# Designing a nanobody against Vibrio cholerae VC_A0354

The target was the UPF0157 protein VC_A0354 from Vibrio cholerae serotype O1, or possibly one domain of it: MSRGGFGGLCLGLVVMRCQPLRRALCLLGDNMQFYKADEYQASCENLYRKYELEIAALLPDASIEHIGTSSIPNAVSKGDLDILVGVNGKELENAVKLLSTLGFNEKSDTLRTPELCMLENSSGEDVAFQVVANGSEFEFFVGFRDKLRKNPELVQRYNELKISCTGWSHEEYRRKKSAFIERVLGQA

The starting binder was a 116-residue nanobody: EVQLVESGGGLVQPGRSLTLSCAASGFSISNFVVGWYRQAPGKQRELVAAIGLLKINYADSVKGRFTISRDNAKNSIYLQMNSLRPEDTALYYCAALDRLTLPTYWGQGTQVTVSS

Computed backbone of the complex, before any changes:
Amino acid sequence: MSRGGFGGLCLGLVVMRCQPLRRALCLLGDNMQFYKADEYQASCENLYRKYELEIAALLPDASIEHIGTSSIPNAVSKGDLDILVGVNGKELENAVKLLSTLGFNEKSDTLRTPELCMLENSSGEDVAFQVVANGSEFEFFVGFRDKLRKNPELVQRYNELKISCTGWSHEEYRRKKSAFIERVLGQA
Amino acid sequence: EVQLVESGGGLVQPGRSLTLSCAASGFSISNFVVGWYRQAPGKQRELVAAIGLLKINYADSVKGRFTISRDNAKNSIYLQMNSLRPEDTALYYCAALDRLTLPTYWGQGTQVTVSS
Repeated sequence: MSRGGFGGLCLGLVVMRCQPLRRALCLLGDNMQFYKADEYQASCENLYRKYELEIAALLPDASIEHIGTSSIPNAVSKGDLDILVGVNGKELENAVKLLSTLGFNEKSDTLRTPELCMLENSSGEDVAFQVVANGSEFEFFVGFRDKLRKNPELVQRYNELKISCTGWSHEEYRRKKSAFIERVLGQA
Repeated sequence: EVQLVESGGGLVQPGRSLTLSCAASGFSISNFVVGWYRQAPGKQRELVAAIGLLKINYADSVKGRFTISRDNAKNSIYLQMNSLRPEDTALYYCAALDRLTLPTYWGQGTQVTVSS
């Protein structure tokens, strides 16, 4: 028998970023919430493998990388999935057109260059493609990931930073996140 | 608060030059990808020029005529526009992307009108 009552409480499930359908319905609006790795990473990995195959079918010469927090073992995360799609710079515009057939579209209000185009999913999944030119400065996404993969102490510090931002606005969190990334990349 | 404020637009004759400026406040442009975009009436916004940390990009239609530069000490971005043509008429926007977290900030735009 299904549970008959909602109970008057909006369930506080933040959108399960790598889960296909659970949207946050309303508990606390826009405030930062984080999941432990074992709560989300298997779903993100499955979704990454699905899109990796679909991207490779359209762009067989592309470099495809799982990036962002969901690609780092033991990292806490909002559960979002970021995929880097590395192409020859002269092919970037064509790559963006082909990826649109998967339902990923360029945000009209983001900066676009010949070396970077950010695509978002139109279906409500929290998945983004970072389409980058090979050899560009935007390959830093892989460098940051690899540094954290090699350094569990940095992952612990990153997790502590994120947990300390629980309940904060997205903009406040982004500012702290940007400062952390800059320090990691600047320290070699 | 993050702001980008463009200036230097106006009405000019074909073949003349104009310099656009963009003053950034609330952040340092030194770690940002910065650029100029333009939008003519009824058209989509298009890239004019962008400066990343490694490379400068120009739209094909402006190569050899326009030069983008930045001055990190003044926290400002410039577009030198030479040999202006009527098809350069547009609202010109300054933009900055925080390359580490990827939000994009836009200015309000400055109008350039090239009329013969």

The site combined a target loop running from Asp109 to Glu115, a hydrophobic patch around Met118, Phe138, Phe140 and Phe141, and a helical stretch bearing Lys177, Ser178, Ile181 and Glu182. The nanobody's third binding loop, CDR3, reached all three, with support from CDR1, CDR2 and the framework. Residues are numbered sequentially along each chain, not by an antibody scheme.

Every structure and outcome here was computed, and nothing was measured. A script chose the swaps, and each mutant was compared with the best design so far, called the reference.

1. Predicted binding with K55R and P103Y improved. In CDR2, Lys55 had only grazed target Glu115, whereas arginine lay against it and formed a salt bridge. In CDR3, Pro103 had lacked a steady partner, while tyrosine rested on target Arg174. Both larger side chains plausibly closed gaps, though neither could take the credit alone. Binder Arg99 lost its salt bridge to target Glu137, but both swaps were carried forward.

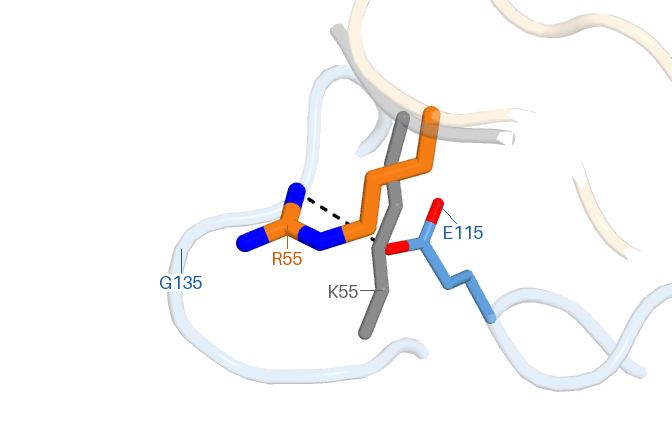
K55R with target Glu115 and Gly135, showing the old side chain in gray, the new one in orange and target residues in blue. Each close-up shows one of several predicted models, with close polar atoms joined by dashes; only those that persist from model to model count as bonds in the text.

2. When the binder carried R55Y, R99Y and T104V, its predicted affinity fell sharply. In the reference, Arg55 paired with target Glu115, Arg99 leaned on target Phe138, and Thr104 sat against target Thr110 and Leu111. The mutant could not be placed reliably on the target, so its contacts offered no explanation. Removing two positive charges near an acidic stretch may have contributed. The reference stayed.

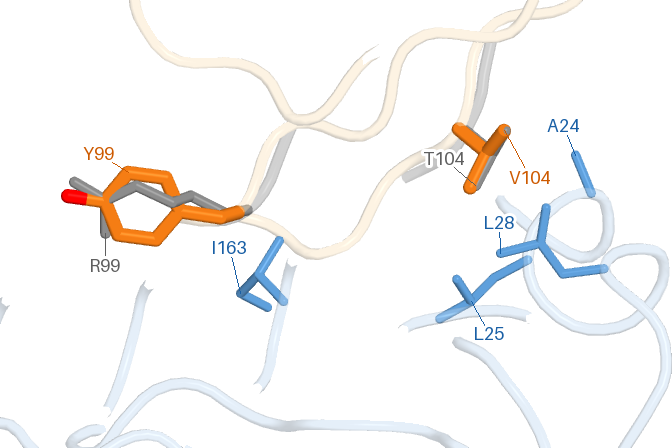
T104V and R99Y, with the old binder laid onto the new pose and target Ala24, Leu25, Leu28 and Ile163 drawn.

3. N31K, V33H and D98Q left the nanobody a weaker predicted binder. Two hydrogen bonds to the target helix disappeared, from binder Asn31 to Glu182 and from binder Asp98 to Ser178, and the longer replacements made little contact. His33 kept valine's contact with target Phe138 but traded Leu111 for Thr113. Any of these changes could have mattered, and all were dropped.

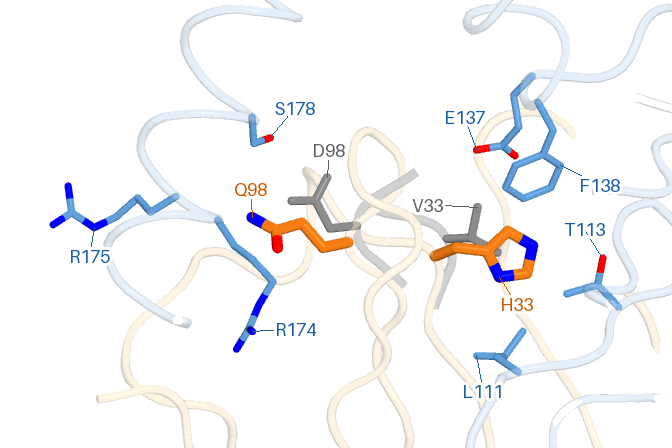
V33H and D98Q with target Leu111, Thr113, Phe138, Arg174 and Ser178.

4. Modelled binding with L102W and T104Q worsened greatly. Both CDR3 positions kept their partners, with Trp102 adding target Leu116 and Gln104 adding target Met118. In CDR2, however, Leu53 and Leu54 lost contacts with target Ser136 and Glu137. The extra bulk may have shifted the binder, gaining contact in one loop at another's expense. Neither swap was kept.

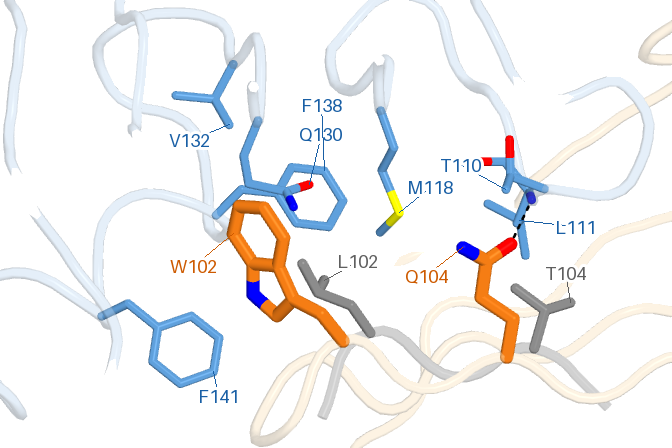
L102W and T104Q with target Thr110, Leu111, Met118, Gln130 and Phe141.

5. With L54N, R55Q and R99F, the binder's computed affinity fell steeply. Asn54 gave up leucine's packing on target Ser136 and Glu137, along with a backbone hydrogen bond. Neutral Gln55 offered target Glu115 a hydrogen bond in place of a salt bridge. Phe99 reached target Phe140 as well as Phe138, but that aromatic contact apparently could not offset a loosened CDR2. The mutant was set aside.

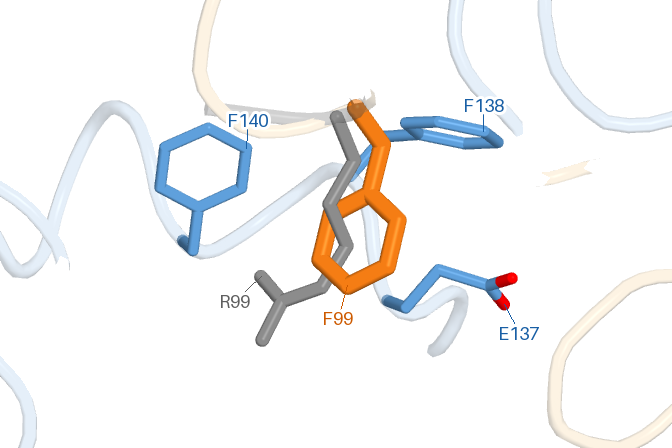
R99F with target Glu137, Phe138 and Phe140.

6. N57H made the nanobody a stronger predicted binder. Asparagine at this CDR2 position had touched target Pro114, and the histidine ring covered Glu115 too. Nearby, binder Arg55 gained a hydrogen bond to the backbone of target Gly135. A broader, flat side chain seemed to suit this target loop, and the mutant became the reference.

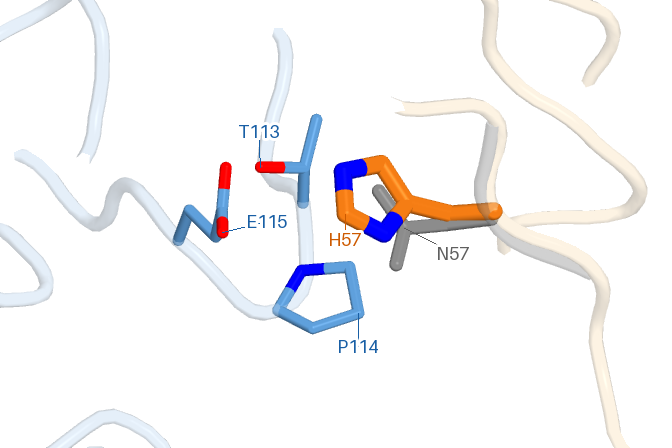
N57H with target Thr113, Pro114 and Glu115.

7. Predicted binding with N31P, H57Y and T104W became much worse. The original residues had held target Glu182, the Pro114–Glu115 pair and the Thr110–Leu111 pair, respectively. No trustworthy arrangement of the complex emerged, so the cause remained open. Proline cannot reproduce asparagine's side-chain hydrogen bonding, and tryptophan may have been too large for threonine's place. All three swaps were discarded.

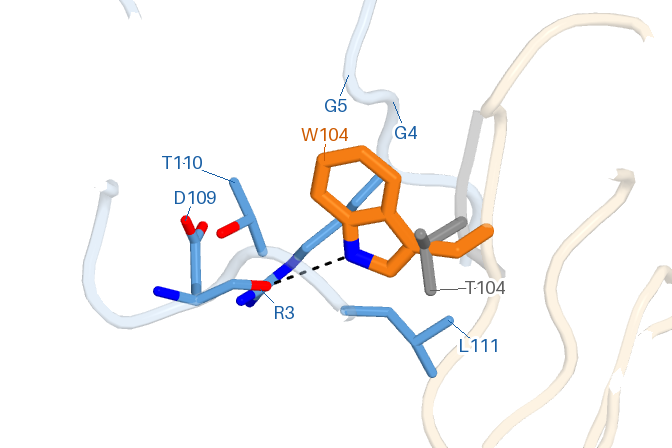
T104W with target Arg3, Gly4, Gly5, Asp109, Thr110 and Leu111.

8. When the binder carried Y103N, its expected affinity held about steady. Asparagine lay against target Arg174 as tyrosine had, suggesting that this contact did not require an aromatic ring. The reference kept Tyr103.

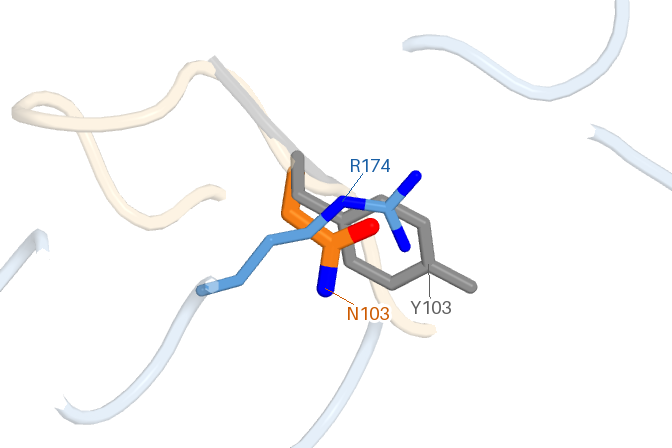
Y103N with target Arg174.

9. L100F, T101V and Y103H produced a stronger binder in the prediction. Phe100 retained leucine's contacts with target Phe140, Ile181 and Glu182 and extended to Ser178 and Leu185. Val101 kept threonine's hold on target Lys177 and Ser178 and added Arg174, which His103 both touched and hydrogen-bonded. Fuller nonpolar coverage of the helix was a plausible reason, though the swaps' separate shares were unknown. All three entered the reference.

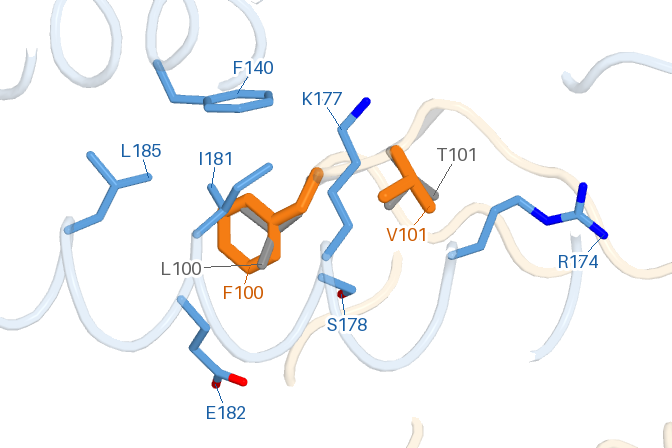
L100F and T101V with target Phe140, Arg174, Lys177, Ser178, Ile181, Glu182 and Leu185.

10. Computed binding with L102K held roughly level. Lysine's long carbon chain preserved leucine's packing on target Met118, Gln130 and Phe141. Its charged tip formed a salt bridge with target Asp82 but also approached target Lys177, so attraction and repulsion may have cancelled. Leu102 stayed.

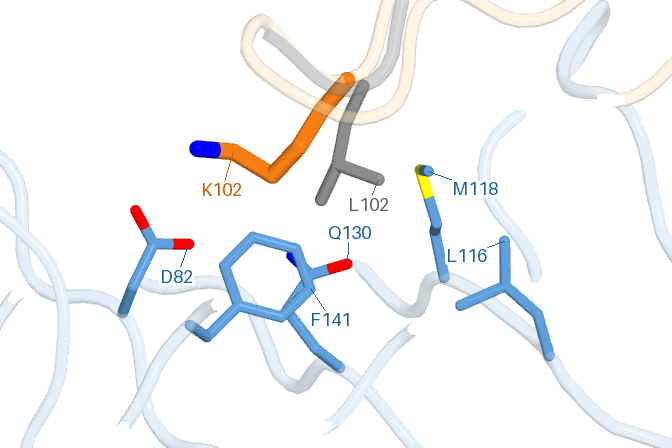
L102K with target Asp82, Leu116, Met118, Gln130 and Phe141.

11. With A95V, the binder's predicted affinity rose slightly. Alanine at the base of CDR3 had scarcely reached target Leu111, while valine packed against it, and binder Leu97 picked up target Met118. The added methyl groups probably filled a small hydrophobic gap. The swap was carried forward.

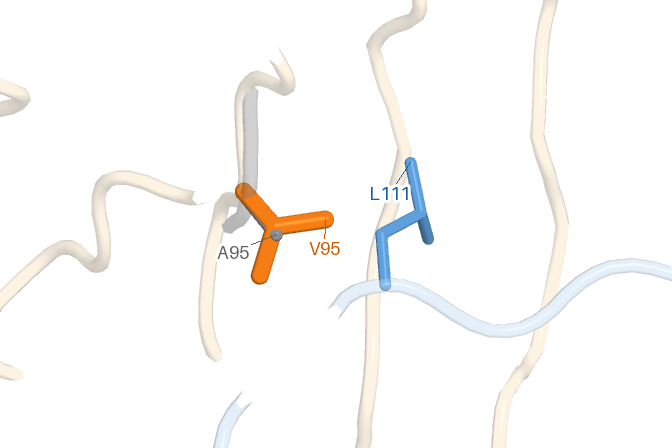
A95V with target Leu111.

12. H103D left the nanobody about as good a binder in the model. Aspartate kept histidine's contact with target Arg174 and added a salt bridge, while binder Arg55 and Leu97 lost some contacts. The charge pair may have earned little because charged groups must shed water to meet. His103 remained.

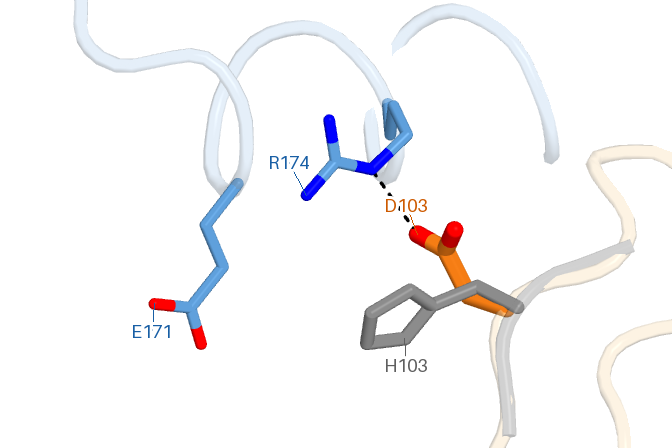
H103D with target Glu171 and Arg174.

13. Predicted binding with V101Q worsened. Valine had nestled against target Arg174, Lys177 and Ser178, whereas glutamine held only Lys177, albeit with a hydrogen bond. Binder Asn31 also switched from target Glu182 to Gln187. A compact, branched side chain, like valine or the earlier threonine, seemed to fit this helix better than a long polar one. Val101 was retained.

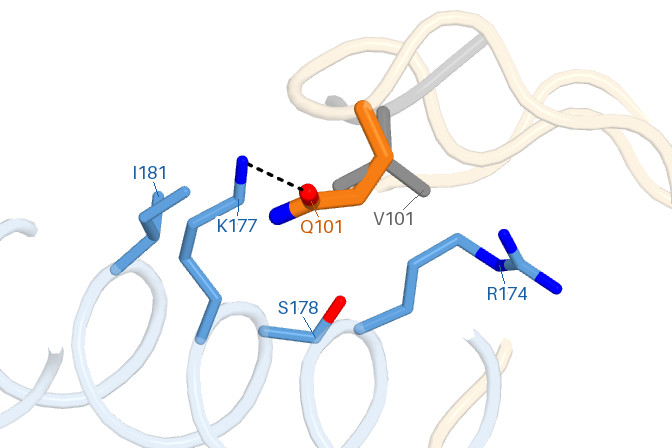
V101Q with target Arg174, Lys177, Ser178 and Ile181.

14. When the binder carried H103Y, its modelled affinity hardly moved, and the reference stood. Either ring rested on target Arg174. Since restoring tyrosine cost so little, the gain in mutant 9 probably came from L100F, T101V or both.

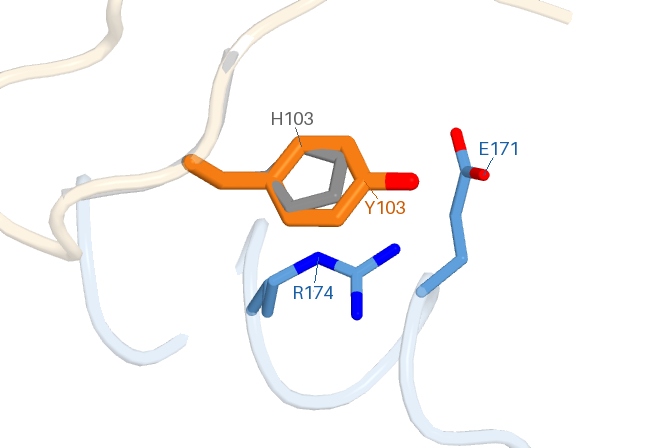
H103Y with target Glu171 and Arg174.

15. H103E gave a roughly equal predicted binder. Like aspartate, glutamate added a salt bridge to the existing contact with target Arg174, and its longer reach brought no clear benefit. Binder position 103 appeared largely indifferent to negative charge, and histidine was kept.

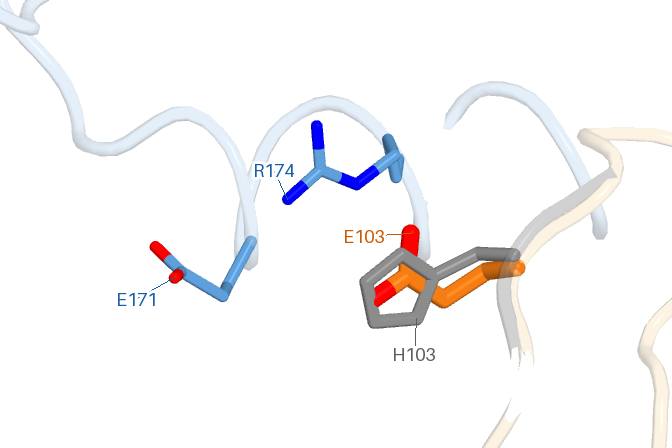
H103E with target Glu171 and Arg174.

16. Computed binding with R55K and H103D worsened. Asp103 again paired with target Arg174, and because that swap had been neutral alone, suspicion fell on R55K. Lysine preserved the salt bridge to target Glu115 but lacked arginine's hydrogen bond to the Gly135 backbone. That bond had also vanished in mutants 12 and 14 without a penalty, so it could not fully explain the apparent preference for arginine's broad head group. Neither swap was adopted.

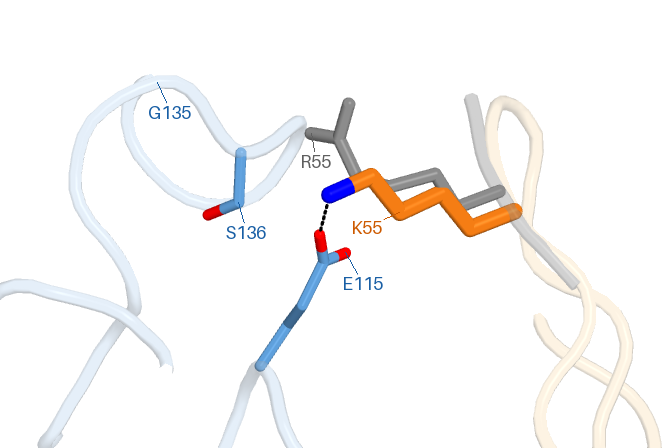
R55K with target Glu115, Gly135 and Ser136.

17. With F100P, the binder's expected affinity stayed about the same. Proline remained against target Ser178, Ile181 and Glu182 but lost Phe140 and Leu185, and binder Asn31 lost its hydrogen bond to target Glu182. The contacts did not explain this tolerance, though a stiffer CDR3 might have compensated. The reference kept Phe100.

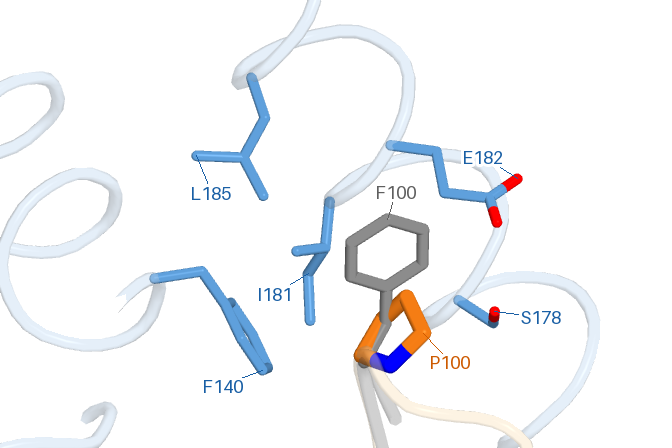
F100P with target Phe140, Ser178, Ile181, Glu182 and Leu185.

18. R55L left the nanobody a weaker binder in the prediction. Leucine lay against target Thr113 and Glu115, but could form neither the salt bridge with Glu115 nor the hydrogen bond to Gly135. Nonpolar contact seemed a poor substitute for arginine at this acidic spot, and Arg55 stayed.

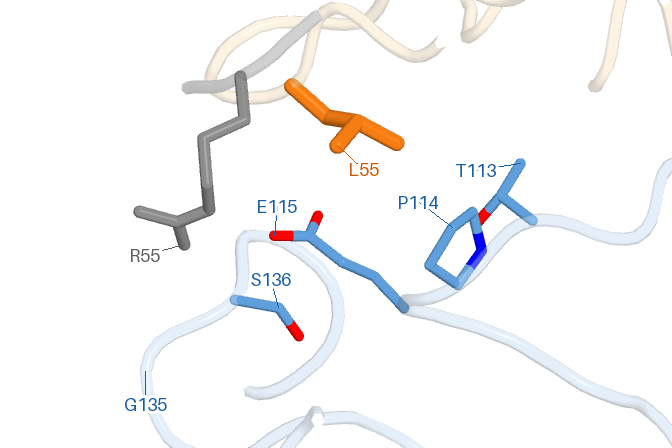
R55L with target Thr113, Pro114, Glu115, Gly135 and Ser136.

19. Predicted binding with F32Y was essentially unchanged. Neither ring at this CDR1 position made lasting contact with the target, so the added hydroxyl presumably had nothing to engage. The swap was not kept.

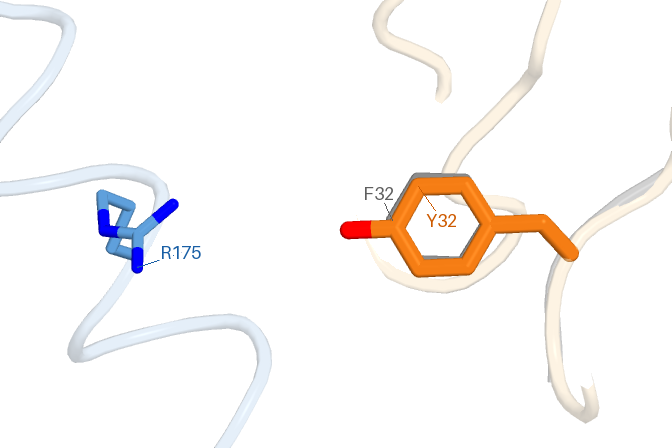
F32Y with target Arg175.

The best design overall was mutant 11, which carried K55R, N57H, A95V, L100F, T101V and P103H relative to the start. It was predicted to bind far better than the starting nanobody, with a confidently modelled interface.

Its sequence was: EVQLVESGGGLVQPGRSLTLSCAASGFSISNFVVGWYRQAPGKQRELVAAIGLLRIHYADSVKGRFTISRDNAKNSIYLQMNSLRPEDTALYYCVALDRFVLHTYWGQGTQVTVSS

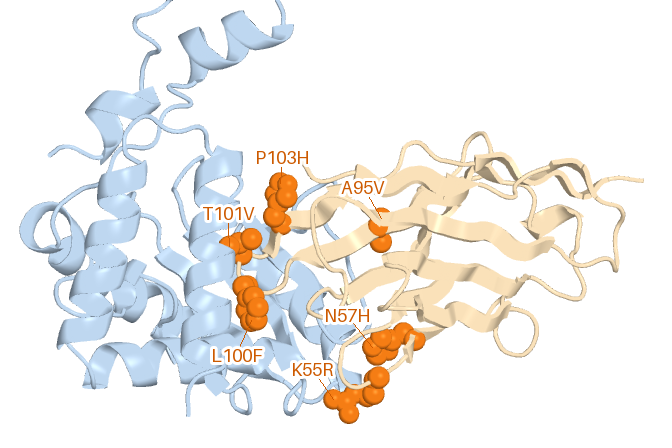
The whole final complex, with the target in pale blue, the binder in pale orange and side chains that differ from the start as orange spheres.

So what did this target want from a binder? The predictions favored a largely nonpolar CDR3 surface. Binder Val95 and Leu97 covered target Leu111, binder Leu102 lay on target Met118 and Phe141, and binder Phe100 and Val101 lined the helix from Arg174 to Leu185. Position 101 did best with a compact, branched side chain. There was more freedom at 100, which tolerated proline, and at 102, which tolerated lysine. Position 103 met target Arg174 about equally well with aromatic, amide or acidic side chains.

In CDR2, the predictions favored arginine at 55 facing target Glu115, ahead of lysine or leucine, and histidine over asparagine at 57 against target Pro114 and Glu115. The best design also preserved hydrogen bonds from binder Asn31 and Asp98 to the target helix, and from binder Tyr37, Thr104 and Trp106 to the backbone of the target loop.

The clearest things to avoid were replacing Arg55 and putting a long polar residue such as glutamine at 101. Changing Thr104 or Leu54, or enlarging Leu102 to tryptophan, also deserved caution: each accompanied a large predicted loss, although none was tested alone.